Scientist: The target is an archaeal methylated-DNA--[protein]-cysteine S-methyltransferase: MNECELIDDLIRYLRGEVVDFSGYEVDLSGLTDFEQEVIKEARKIEYGSVVTYSELAARIRKPNTARAVGNALSKNPAPIVIPCHRVVSKGGIGGYAFGVEAKRRLLKLETKNPGNAAATQGTCNR

The starting antibody Fv, numbered sequentially along each chain, is: VH: QVQLVQSGAEVKKPGASVKVSCKASGYPFYQYKMNWVRQAPGQGLEWMGDIWPVHDEAQYDKKFQGRVTMTRDTSISTAYMELSRLRSDDTAVYYCARTPRQKLEDRAMDVWGQGTTVTVSS VL: DIQMTQSPSFLSASVGDRVTITCRASQGISSYLAWYQQKPEKAPKRLIYAASDLDSGVPSRFSGSGSGTEFTLTISSLQPEDFATYYCQQGYGTPYTFGQGTKLEIK

The two are predicted to dock like this:
């Protein structure tokens, strides 16, 4: 992984650009098989989209594991690159390791129109 | 099938408020932005604002800023638009309309409610 | 705000005619352009999104083209059910704005 390329892409993302992080390799070796499966599926959630914890559980063919899915997402080693902020609860935004306000800012960033693009300072740090 | 069903017609006096509801069915309500668009008699379409149900955050056209409030209740898949300090030129049909999330270039409104007529007269 | 100007405002045509409606944006909007059809006392119905993508169930006689500031909606062979008012709408920036509309009437 080129650290300069990742930092540049993170800056572009935080400025409101659509950036494809799917090419960055992430070390998941410290996670269980279930946790890796959750994180790999979360990585498929597209920019500007959201999925519920229960929908993600269904996508990995383990329905009724929404709580365990949430716990697995809390162990995400690379926030933003693996977009756990795009996983929400059915009734609202849900939790986030770096706080609900940071999650809200990242989701708002992803809903911006290109003609309204302005630098947005949001942080989804590990 | 995706459907948006709005509350019924309203007759109001100047200075009053109106709250229009929009009940969604047939899709995951929390995932899609809801727009409010109005059309005065014989006139074109005017976007008022939108709300994204997942975090209950709205944005408004500045000409309505301070008079409009857009909210939602995800437990009943319903969006609301409240317009206060009504004037006679607020007489219009008010539509809710959702924005799909399938393509970035698609900021259009693919499904519309039937409309709610609001008449403001003294 | 991005101004959208439609041309013409009124159009009289016969069944079978080829009809073209244009929409001009006051600044570049890439392909963030939609077309709507509205019949009297009905909600608008989306025909085209992303400038040229036909919505599901819309007849192939409808087509959209353009990018940047100039866009067209074409009906290749007008049918009786196509008499309506047509609006373009930009989604490039908020507030979203619509053209003033084009009323298409039977000749």
């Amino acid at each position: 992984m080129n650290e300069c390329e990742l930092i540049d892409d993170l800056i572009r993302y935080l400025r409101g650009e659509v950036v494809d992080f799917s090419g960055y390799e992430v070390d998941l070796s410290g996670l269980t098989d279930f946790e890796q499966e959750v994180i790999k599926e979360a990585r498929k959630i597209e920019y500007g989209s959201v999925v519920t914890y229960s929908e993600l559980a269904a996508r990995i063919r383990k329905p009724n594991t929404a709580r365990a899915v949430g716990n697995a997402l809390s162990k995400n080693p690379a926030p933003i690159v693996i977009p756990c902020h795009r996983v929400v609860s059915k009734g609202g935004i849900g939790g986030y390791a770096f706080g609900v306000e940071a999650k809200r800012r990242l989701l708002k960033l992803e809903t911006k129109n290109p003609g309204n693009a302005a630098a947005t300072q949001g942080t989804c740090n590990r | 099938q995706v459907q948006l069903v709005q509350s019924g017609a309203e007759v109001k006096k100047p200075g009053a408020s109106v709250k229009v509801s929009c009940k969604a069915s047939g899709y995951p309500f929390y995932q899609y932005k809801m727009n409010w668009v109005r059309q005065a008699p014989g006139q074109g379409l005017e976007w008022m604002g939108d709300i994204w149900p997942v975090h209950d955050e709205a944005q408004y056209d500045k000409k309505f800023q301070g008079r409009v409030t857009m909210t939602r209740d995800t437990s009943i898949s319903t969006a609301y638009m409240e317009l206060s300090r009504l004037r006679s030129d607020d007489t219009a049909v008010y539509y809710c309309a959702r924005t799909p999330r399938q393509k970035l270039e698609d900021r259009a409104m693919d499904v519309w409610g039937q409309g709610t007529t609001v008449t403001v007269s003294s | 705000d991005i101004q959208m100007t439609q041309s013409p405002s009124f159009l009289s045509a016969s069944v079978g005619d080829r009809v073209t409606i244009t929409c001009r944006a006051s600044q570049g909007i890439s392909s963030y352009l939609a077309w709507y059809q509205q019949k009297p006392e009905k909600a608008p119905k989306r025909l085209i999104y992303a400038a040229s993508d036909l919505d599901s169930g819309v007849p192939s006689r409808f087509s959209g083209s353009g990018s940047g500031t100039e866009f067209t909606l074409t009906i290749s062979s007008l049918q009786p059910e196509d008499f309506a008012t047509y609006y373009c709408q930009q989604g490039y920036g908020t507030p979203y704005t619509f053209g003033q509309g084009t009323k298409l009437e039977i000749k």

Colleague: All structures and binding effects here are computed predictions, not measurements.

Scientist: How do light-chain Y32L and T94G affect the thermodynamic favourability of binding?

Colleague: The starting design has no reliable pose, so the original contacts are unknown. Predicted favourability goes down, and the start remains our template. The variant cannot be placed confidently either, leaving the drop unexplained.

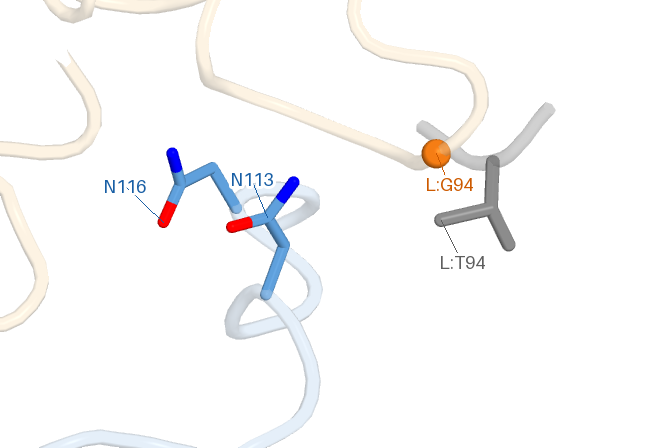
Light-chain T94G near target N113 and N116, with the old side chain gray, the new one orange and target residues blue. Here and below, any dashes link polar atoms that lie close in one sampled model; the text counts only contacts that most of the models share.

Scientist: Is heavy-chain R101L with light-chain G93S worth synthesizing for tighter binding?

Colleague: Again the old contacts are unknown. Yes, it is predicted to bind better, and it becomes the template. A pose emerges, with heavy-chain L101 against target T111 and light-chain S93 against target G115. Leucine may suit threonine's methyl group, but either mutation could be responsible.

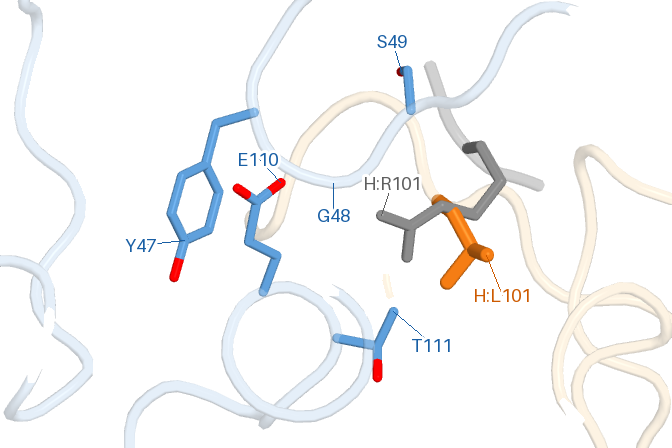
Heavy-chain R101L near target Y47, G48, S49, E110 and T111.

Scientist: Heavy-chain H55 rests against target R104. Does H55L improve binding, or is it a liability?

Colleague: It improves predicted binding and is carried forward. Leucine contacts target I93, L107 and K108, and its backbone hydrogen-bonds to R104. Heavy-chain E57 gains a salt bridge to target R104 and contact with K108, although heavy-chain K33 loses its bond to target T111. This hydrophobic patch probably suits leucine better than polar histidine.

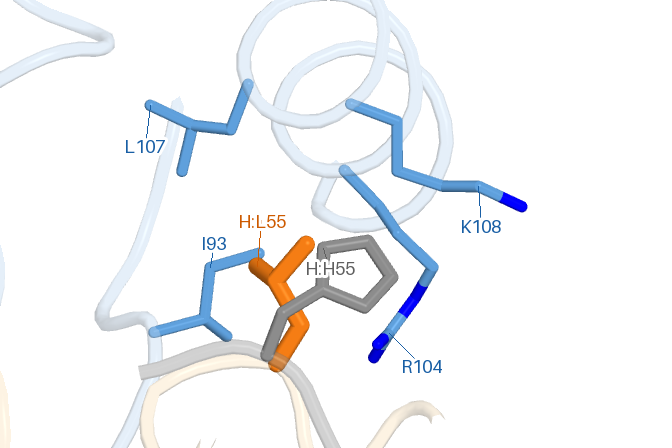
Heavy-chain H55L among target I93, R104, L107 and K108.

Scientist: Heavy-chain Q102 grazes target G48 and S49, while the light-chain G91 backbone hydrogen-bonds to target N113. How does a design with Q102G and G91Y rank?

Colleague: Far above the template in predicted binding, so it takes over. Heavy-chain G102 forms a backbone-to-backbone hydrogen bond with target G48, and light-chain Y91 keeps the N113 bond. Heavy-chain K33 and R107 bond to the target backbone at T111 and E110, respectively, and heavy-chain L104 moves from target Y47 to P114. Glycine may let CDR-H3 approach more closely, though this pair cannot separate the credit.

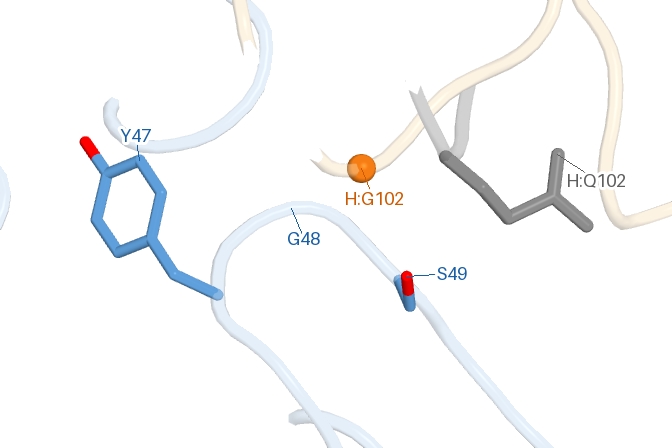
Heavy-chain Q102G beside target Y47, G48 and S49.

Scientist: Heavy-chain E57 forms salt bridges with target R104 and K108. What does E57W do to the favourability of binding?

Colleague: It goes down sharply in the prediction. Tryptophan still lies against target K108 but forms neither salt bridge, suggesting that bulk cannot replace negative charge beside these basic residues.

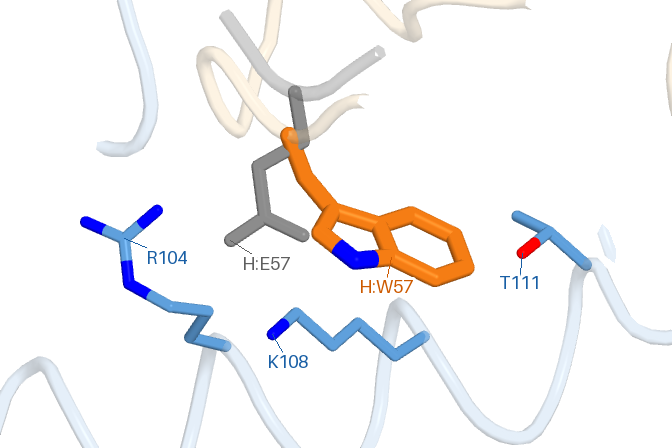
Heavy-chain E57W near target R104, K108 and T111.

Scientist: Heavy-chain Q31 hydrogen-bonds to the backbone of target V50. Is Q31W worth making?

Colleague: No, it is expected to bind far worse. Tryptophan trades that bond for packing against target V50, T52 and V88. Heavy-chain Y30 shifts to target G91 and G92, losing V50, T52 and its hydrogen bond to E55. The large ring probably displaces a useful neighbour.

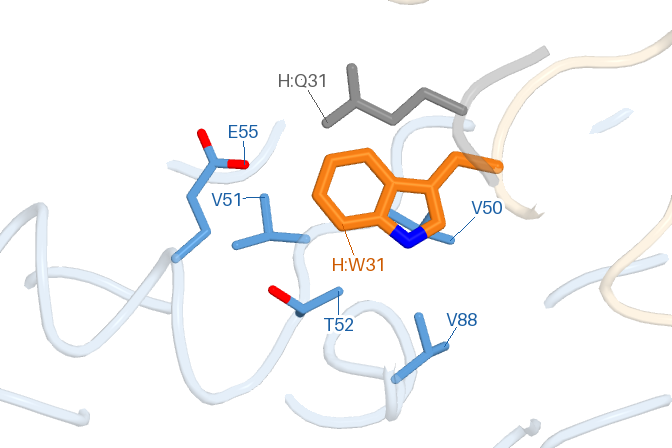
Heavy-chain Q31W with target V50, V51, T52, E55 and V88.

Scientist: Light-chain Y91 bonds through its backbone to target N113. Is Y91T an improvement or a liability?

Colleague: It's a large predicted liability. Threonine only brushes target P114, and the N113 bond disappears, as does a hydrogen bond from light-chain T94 to target N116. Both glycine and tyrosine allow the N113 bond, so beta-branched threonine may distort CDR-L3.

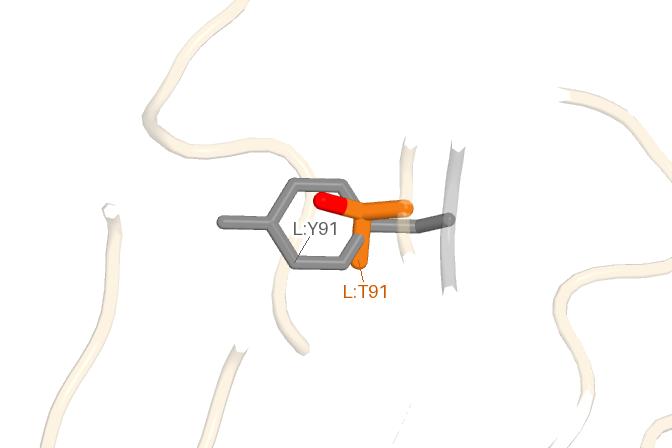
Light-chain Y91T, with no target residue close enough to draw.

Scientist: Light-chain Y32 sits against target P114. Where does Y32D rank?

Colleague: Far below the template in modelled binding, with no dependable pose to inspect. Aromatic rings pack well against proline, and a small, charged aspartate is probably a poor substitute.

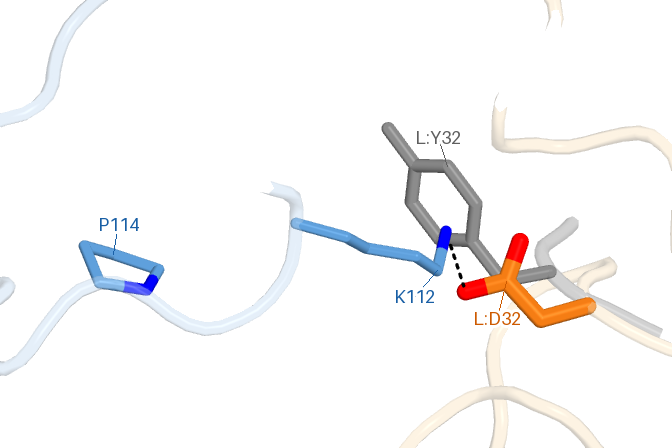
Light-chain Y32D near target K112 and P114.

Scientist: Back at heavy-chain E57, which pairs with target R104 and K108, how does E57V affect favourability?

Colleague: Computed favourability falls steeply. Valine hardly reaches either partner, heavy-chain Y30 loses contact with target V50, and heavy-chain K33 loses its bond to target T111. With both small and large uncharged replacements faring badly, the charge seems to matter.

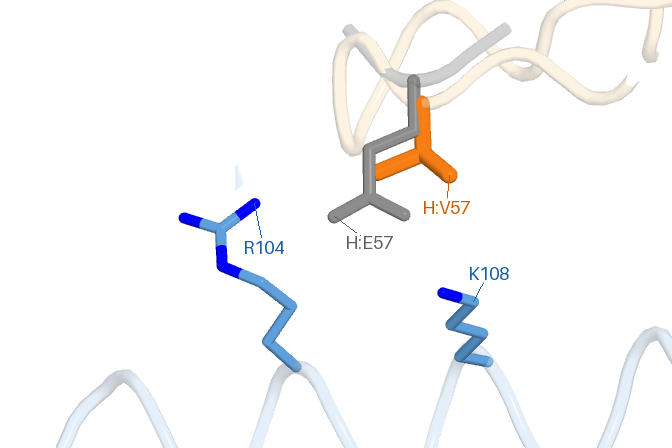
Heavy-chain E57V beside target R104 and K108.

Scientist: Heavy-chain G102 shares a backbone hydrogen bond with target G48. Is G102Y worth synthesizing?

Colleague: No, it is predicted to bind worse. Tyrosine loses the bond and only skims target Y47, G48 and S49. Its side chain may hold the two backbones apart.

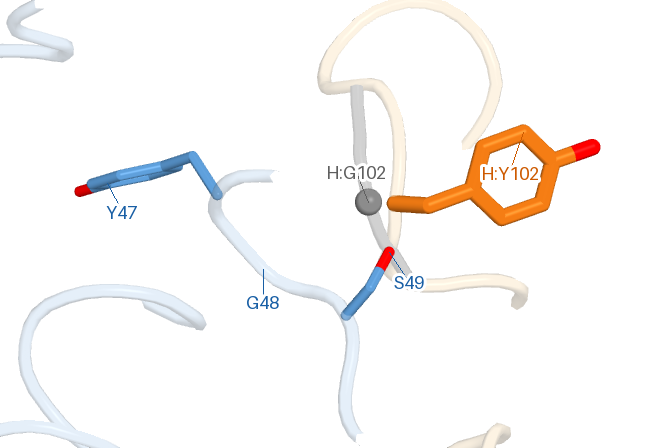
Heavy-chain G102Y near target Y47, G48 and S49.

Scientist: Heavy-chain L104 contacts target P114. Does L104Q help or hurt?

Colleague: Neither; predicted binding is about the same, and the template keeps leucine. Glutamine also rests against P114, so this contact apparently tolerates a polar side chain of similar size.

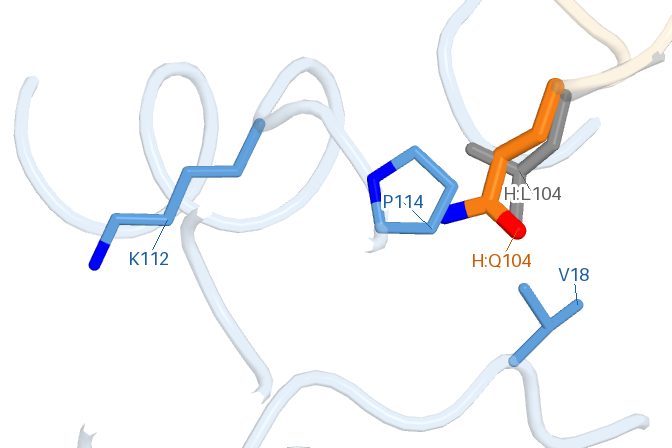
Heavy-chain L104Q with target V18, K112 and P114.

Scientist: How does heavy-chain G102L with light-chain Y92S rank? The glycine bonds to target G48, while the tyrosine covers target P114 and G115 and shares a backbone bond with G115.

Colleague: Far below the template, by prediction. Leucine loses the G48 bond, and serine keeps the G115 bond without the ring's packing. Light-chain Y91 and T94 also lose their backbone bonds to target N113 and N116. Both loops seem to loosen, but the pair does not reveal each mutation's share.

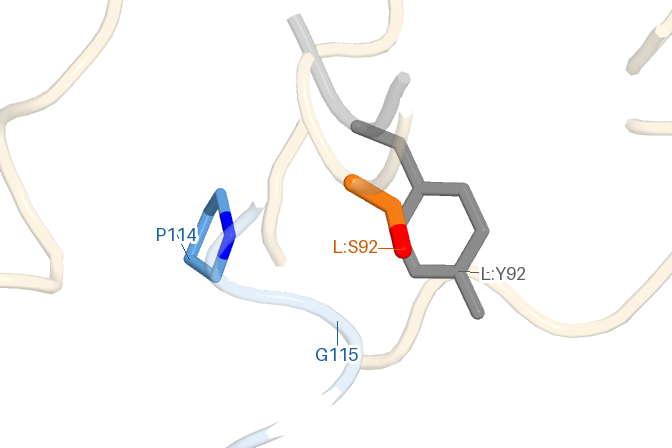
Light-chain Y92S beside target P114 and G115.

Scientist: What happens to favourability with heavy-chain G102R and light-chain S93N? The glycine has its bond to target G48, and the serine touches target G115.

Colleague: It is predicted to go down. Arginine exchanges the G48 bond for a salt bridge with target E46, asparagine makes only glancing contacts, and light-chain Y91 and T94 lose their backbone bonds. The new charge pair apparently cannot offset the losses.

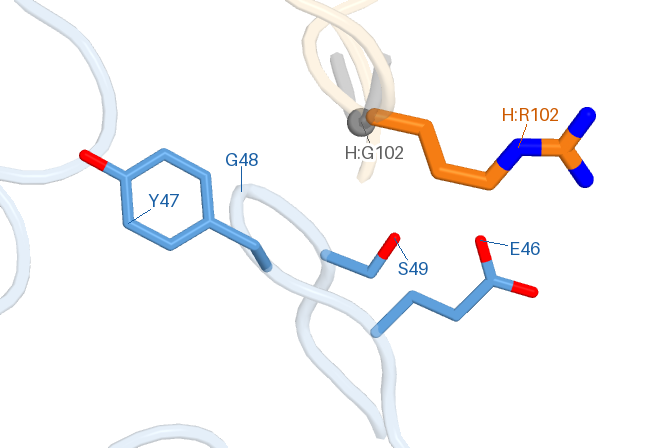
Heavy-chain G102R near target E46, Y47, G48 and S49.

Scientist: Is heavy-chain G102L worth making alone, replacing just the glycine bonded to target G48?

Colleague: No, its predicted binding is far worse. Leucine loses the bond and scarcely meets target E46, Y47 and S49, so it is costly even without light-chain Y92S. The larger tyrosine costs less, which suggests that shape or backbone flexibility matters beyond size.

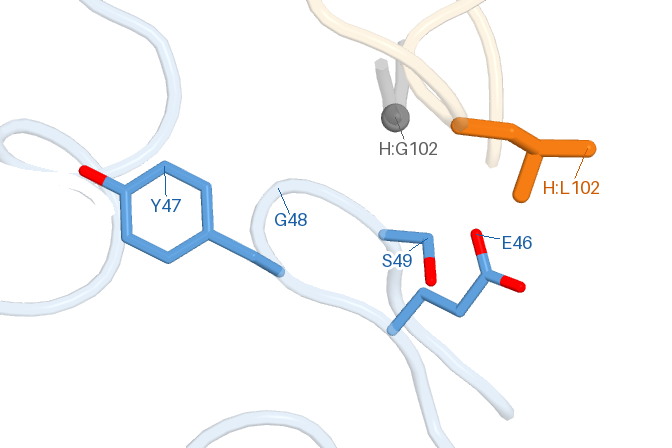
Heavy-chain G102L near target E46, Y47, G48 and S49.

Scientist: Heavy-chain Q31 bonds to the target V50 backbone, and heavy-chain V54 touches target V88. Do Q31F and V54W together improve binding?

Colleague: They are a major predicted liability. Phenylalanine reaches target V88 and G92, and tryptophan reaches target I93, R104 and L107. However, the V50 bond is gone, and heavy-chain Y30 loses target V50, T52 and E55. The resemblance to Q31W points toward position 31, though V54W is not isolated.

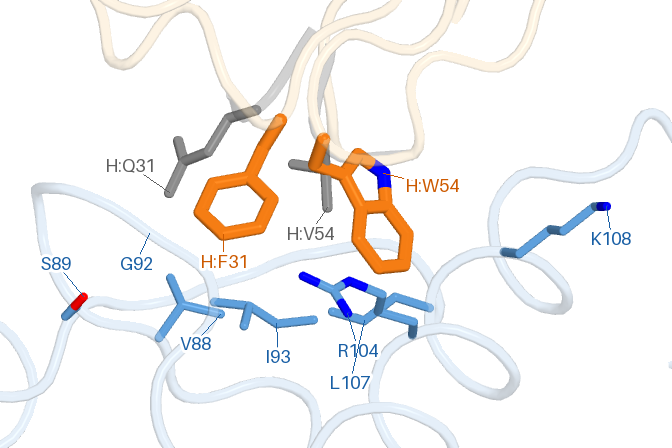
Heavy-chain Q31F and V54W near target V88, G92, I93, R104 and L107, with the old binder laid onto the new pose.

Scientist: Heavy-chain G102 and light-chain Y91 make backbone bonds to target G48 and N113, respectively. Where does G102Y with Y91N rank?

Colleague: Far below the template in predicted binding. No trustworthy pose emerges, so contacts cannot explain it. G102Y alone costs less, suggesting that light-chain Y91N adds to the damage.

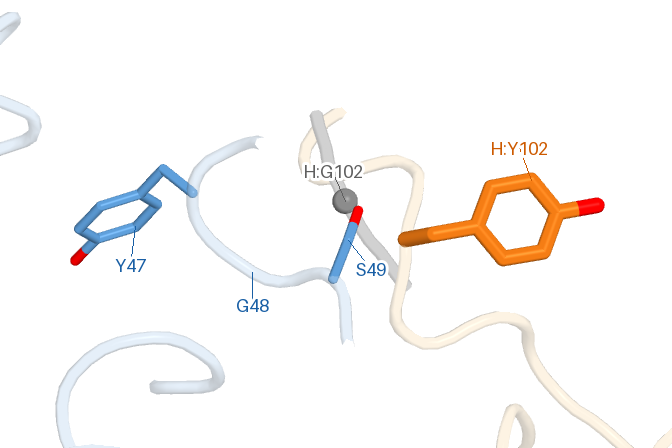
Heavy-chain G102Y with target Y47, G48 and S49.

Scientist: Light-chain S93 lies against target G115. How does S93N alone affect favourability?

Colleague: It is essentially unaffected in the prediction, so serine stays. Asparagine and the light-chain Y92 backbone gain hydrogen bonds to target N113, while light-chain Y91 and T94 lose theirs to target N113 and N116. These changes may cancel, making heavy-chain G102R the likelier cause of that earlier pair's decline.

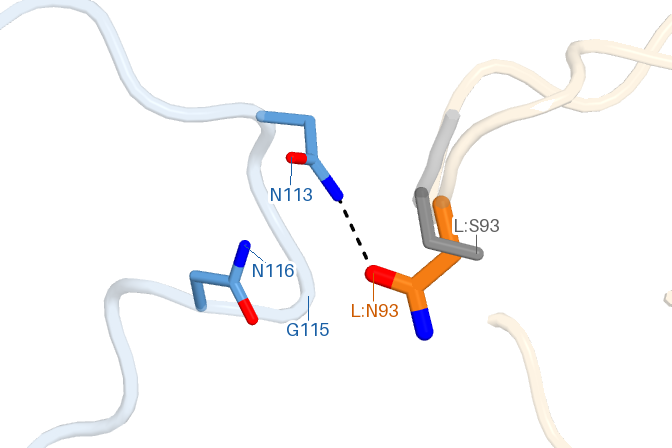
Light-chain S93N near target N113, G115 and N116.

Scientist: Which design is best overall?

Colleague: The one carrying heavy-chain H55L, R101L and Q102G with light-chain G91Y and G93S. It has a confidently modelled interface and is predicted to bind far better than the start: VH: QVQLVQSGAEVKKPGASVKVSCKASGYPFYQYKMNWVRQAPGQGLEWMGDIWPVLDEAQYDKKFQGRVTMTRDTSISTAYMELSRLRSDDTAVYYCARTPLGKLEDRAMDVWGQGTTVTVSS VL: DIQMTQSPSFLSASVGDRVTITCRASQGISSYLAWYQQKPEKAPKRLIYAASDLDSGVPSRFSGSGSGTEFTLTISSLQPEDFATYYCQQYYSTPYTFGQGTKLEIK

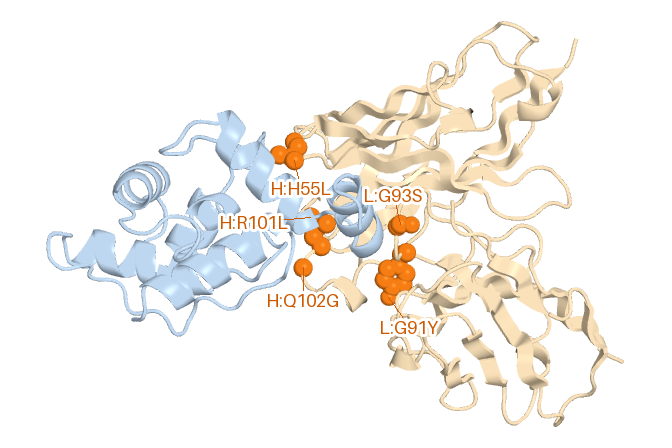
The final complex, with the target pale blue, the binder pale orange and side chains that differ from the start as orange spheres.

Scientist: What does this target want from a binder?

Colleague: Along the target's R104 to T111 stretch, the predictions favor hydrophobic packing beside a negative charge. Heavy-chain W52, L55 and L101 supply the packing, and heavy-chain E57 pairs with target R104 and K108. At the target's G48 to T52 loop, they favor hydrogen bonds to the backbone, from glycine at heavy-chain 102 and glutamine at heavy-chain 31, with neighbouring Y30 packed alongside.

Around target N113 to N116, they favor tyrosines at light-chain 32 and 91, and probably 92, combining rings against P114 with backbone hydrogen bonds from CDR-L3. Heavy-chain 104 tolerates glutamine, and light-chain 93 tolerates asparagine.

They argue against removing the charge at heavy-chain 57, adding bulk at heavy-chain 102, placing an aromatic at heavy-chain 31, or swapping those light-chain tyrosines for small polar residues. Extra packing is not expected to pay when it disrupts the polar contacts already in place.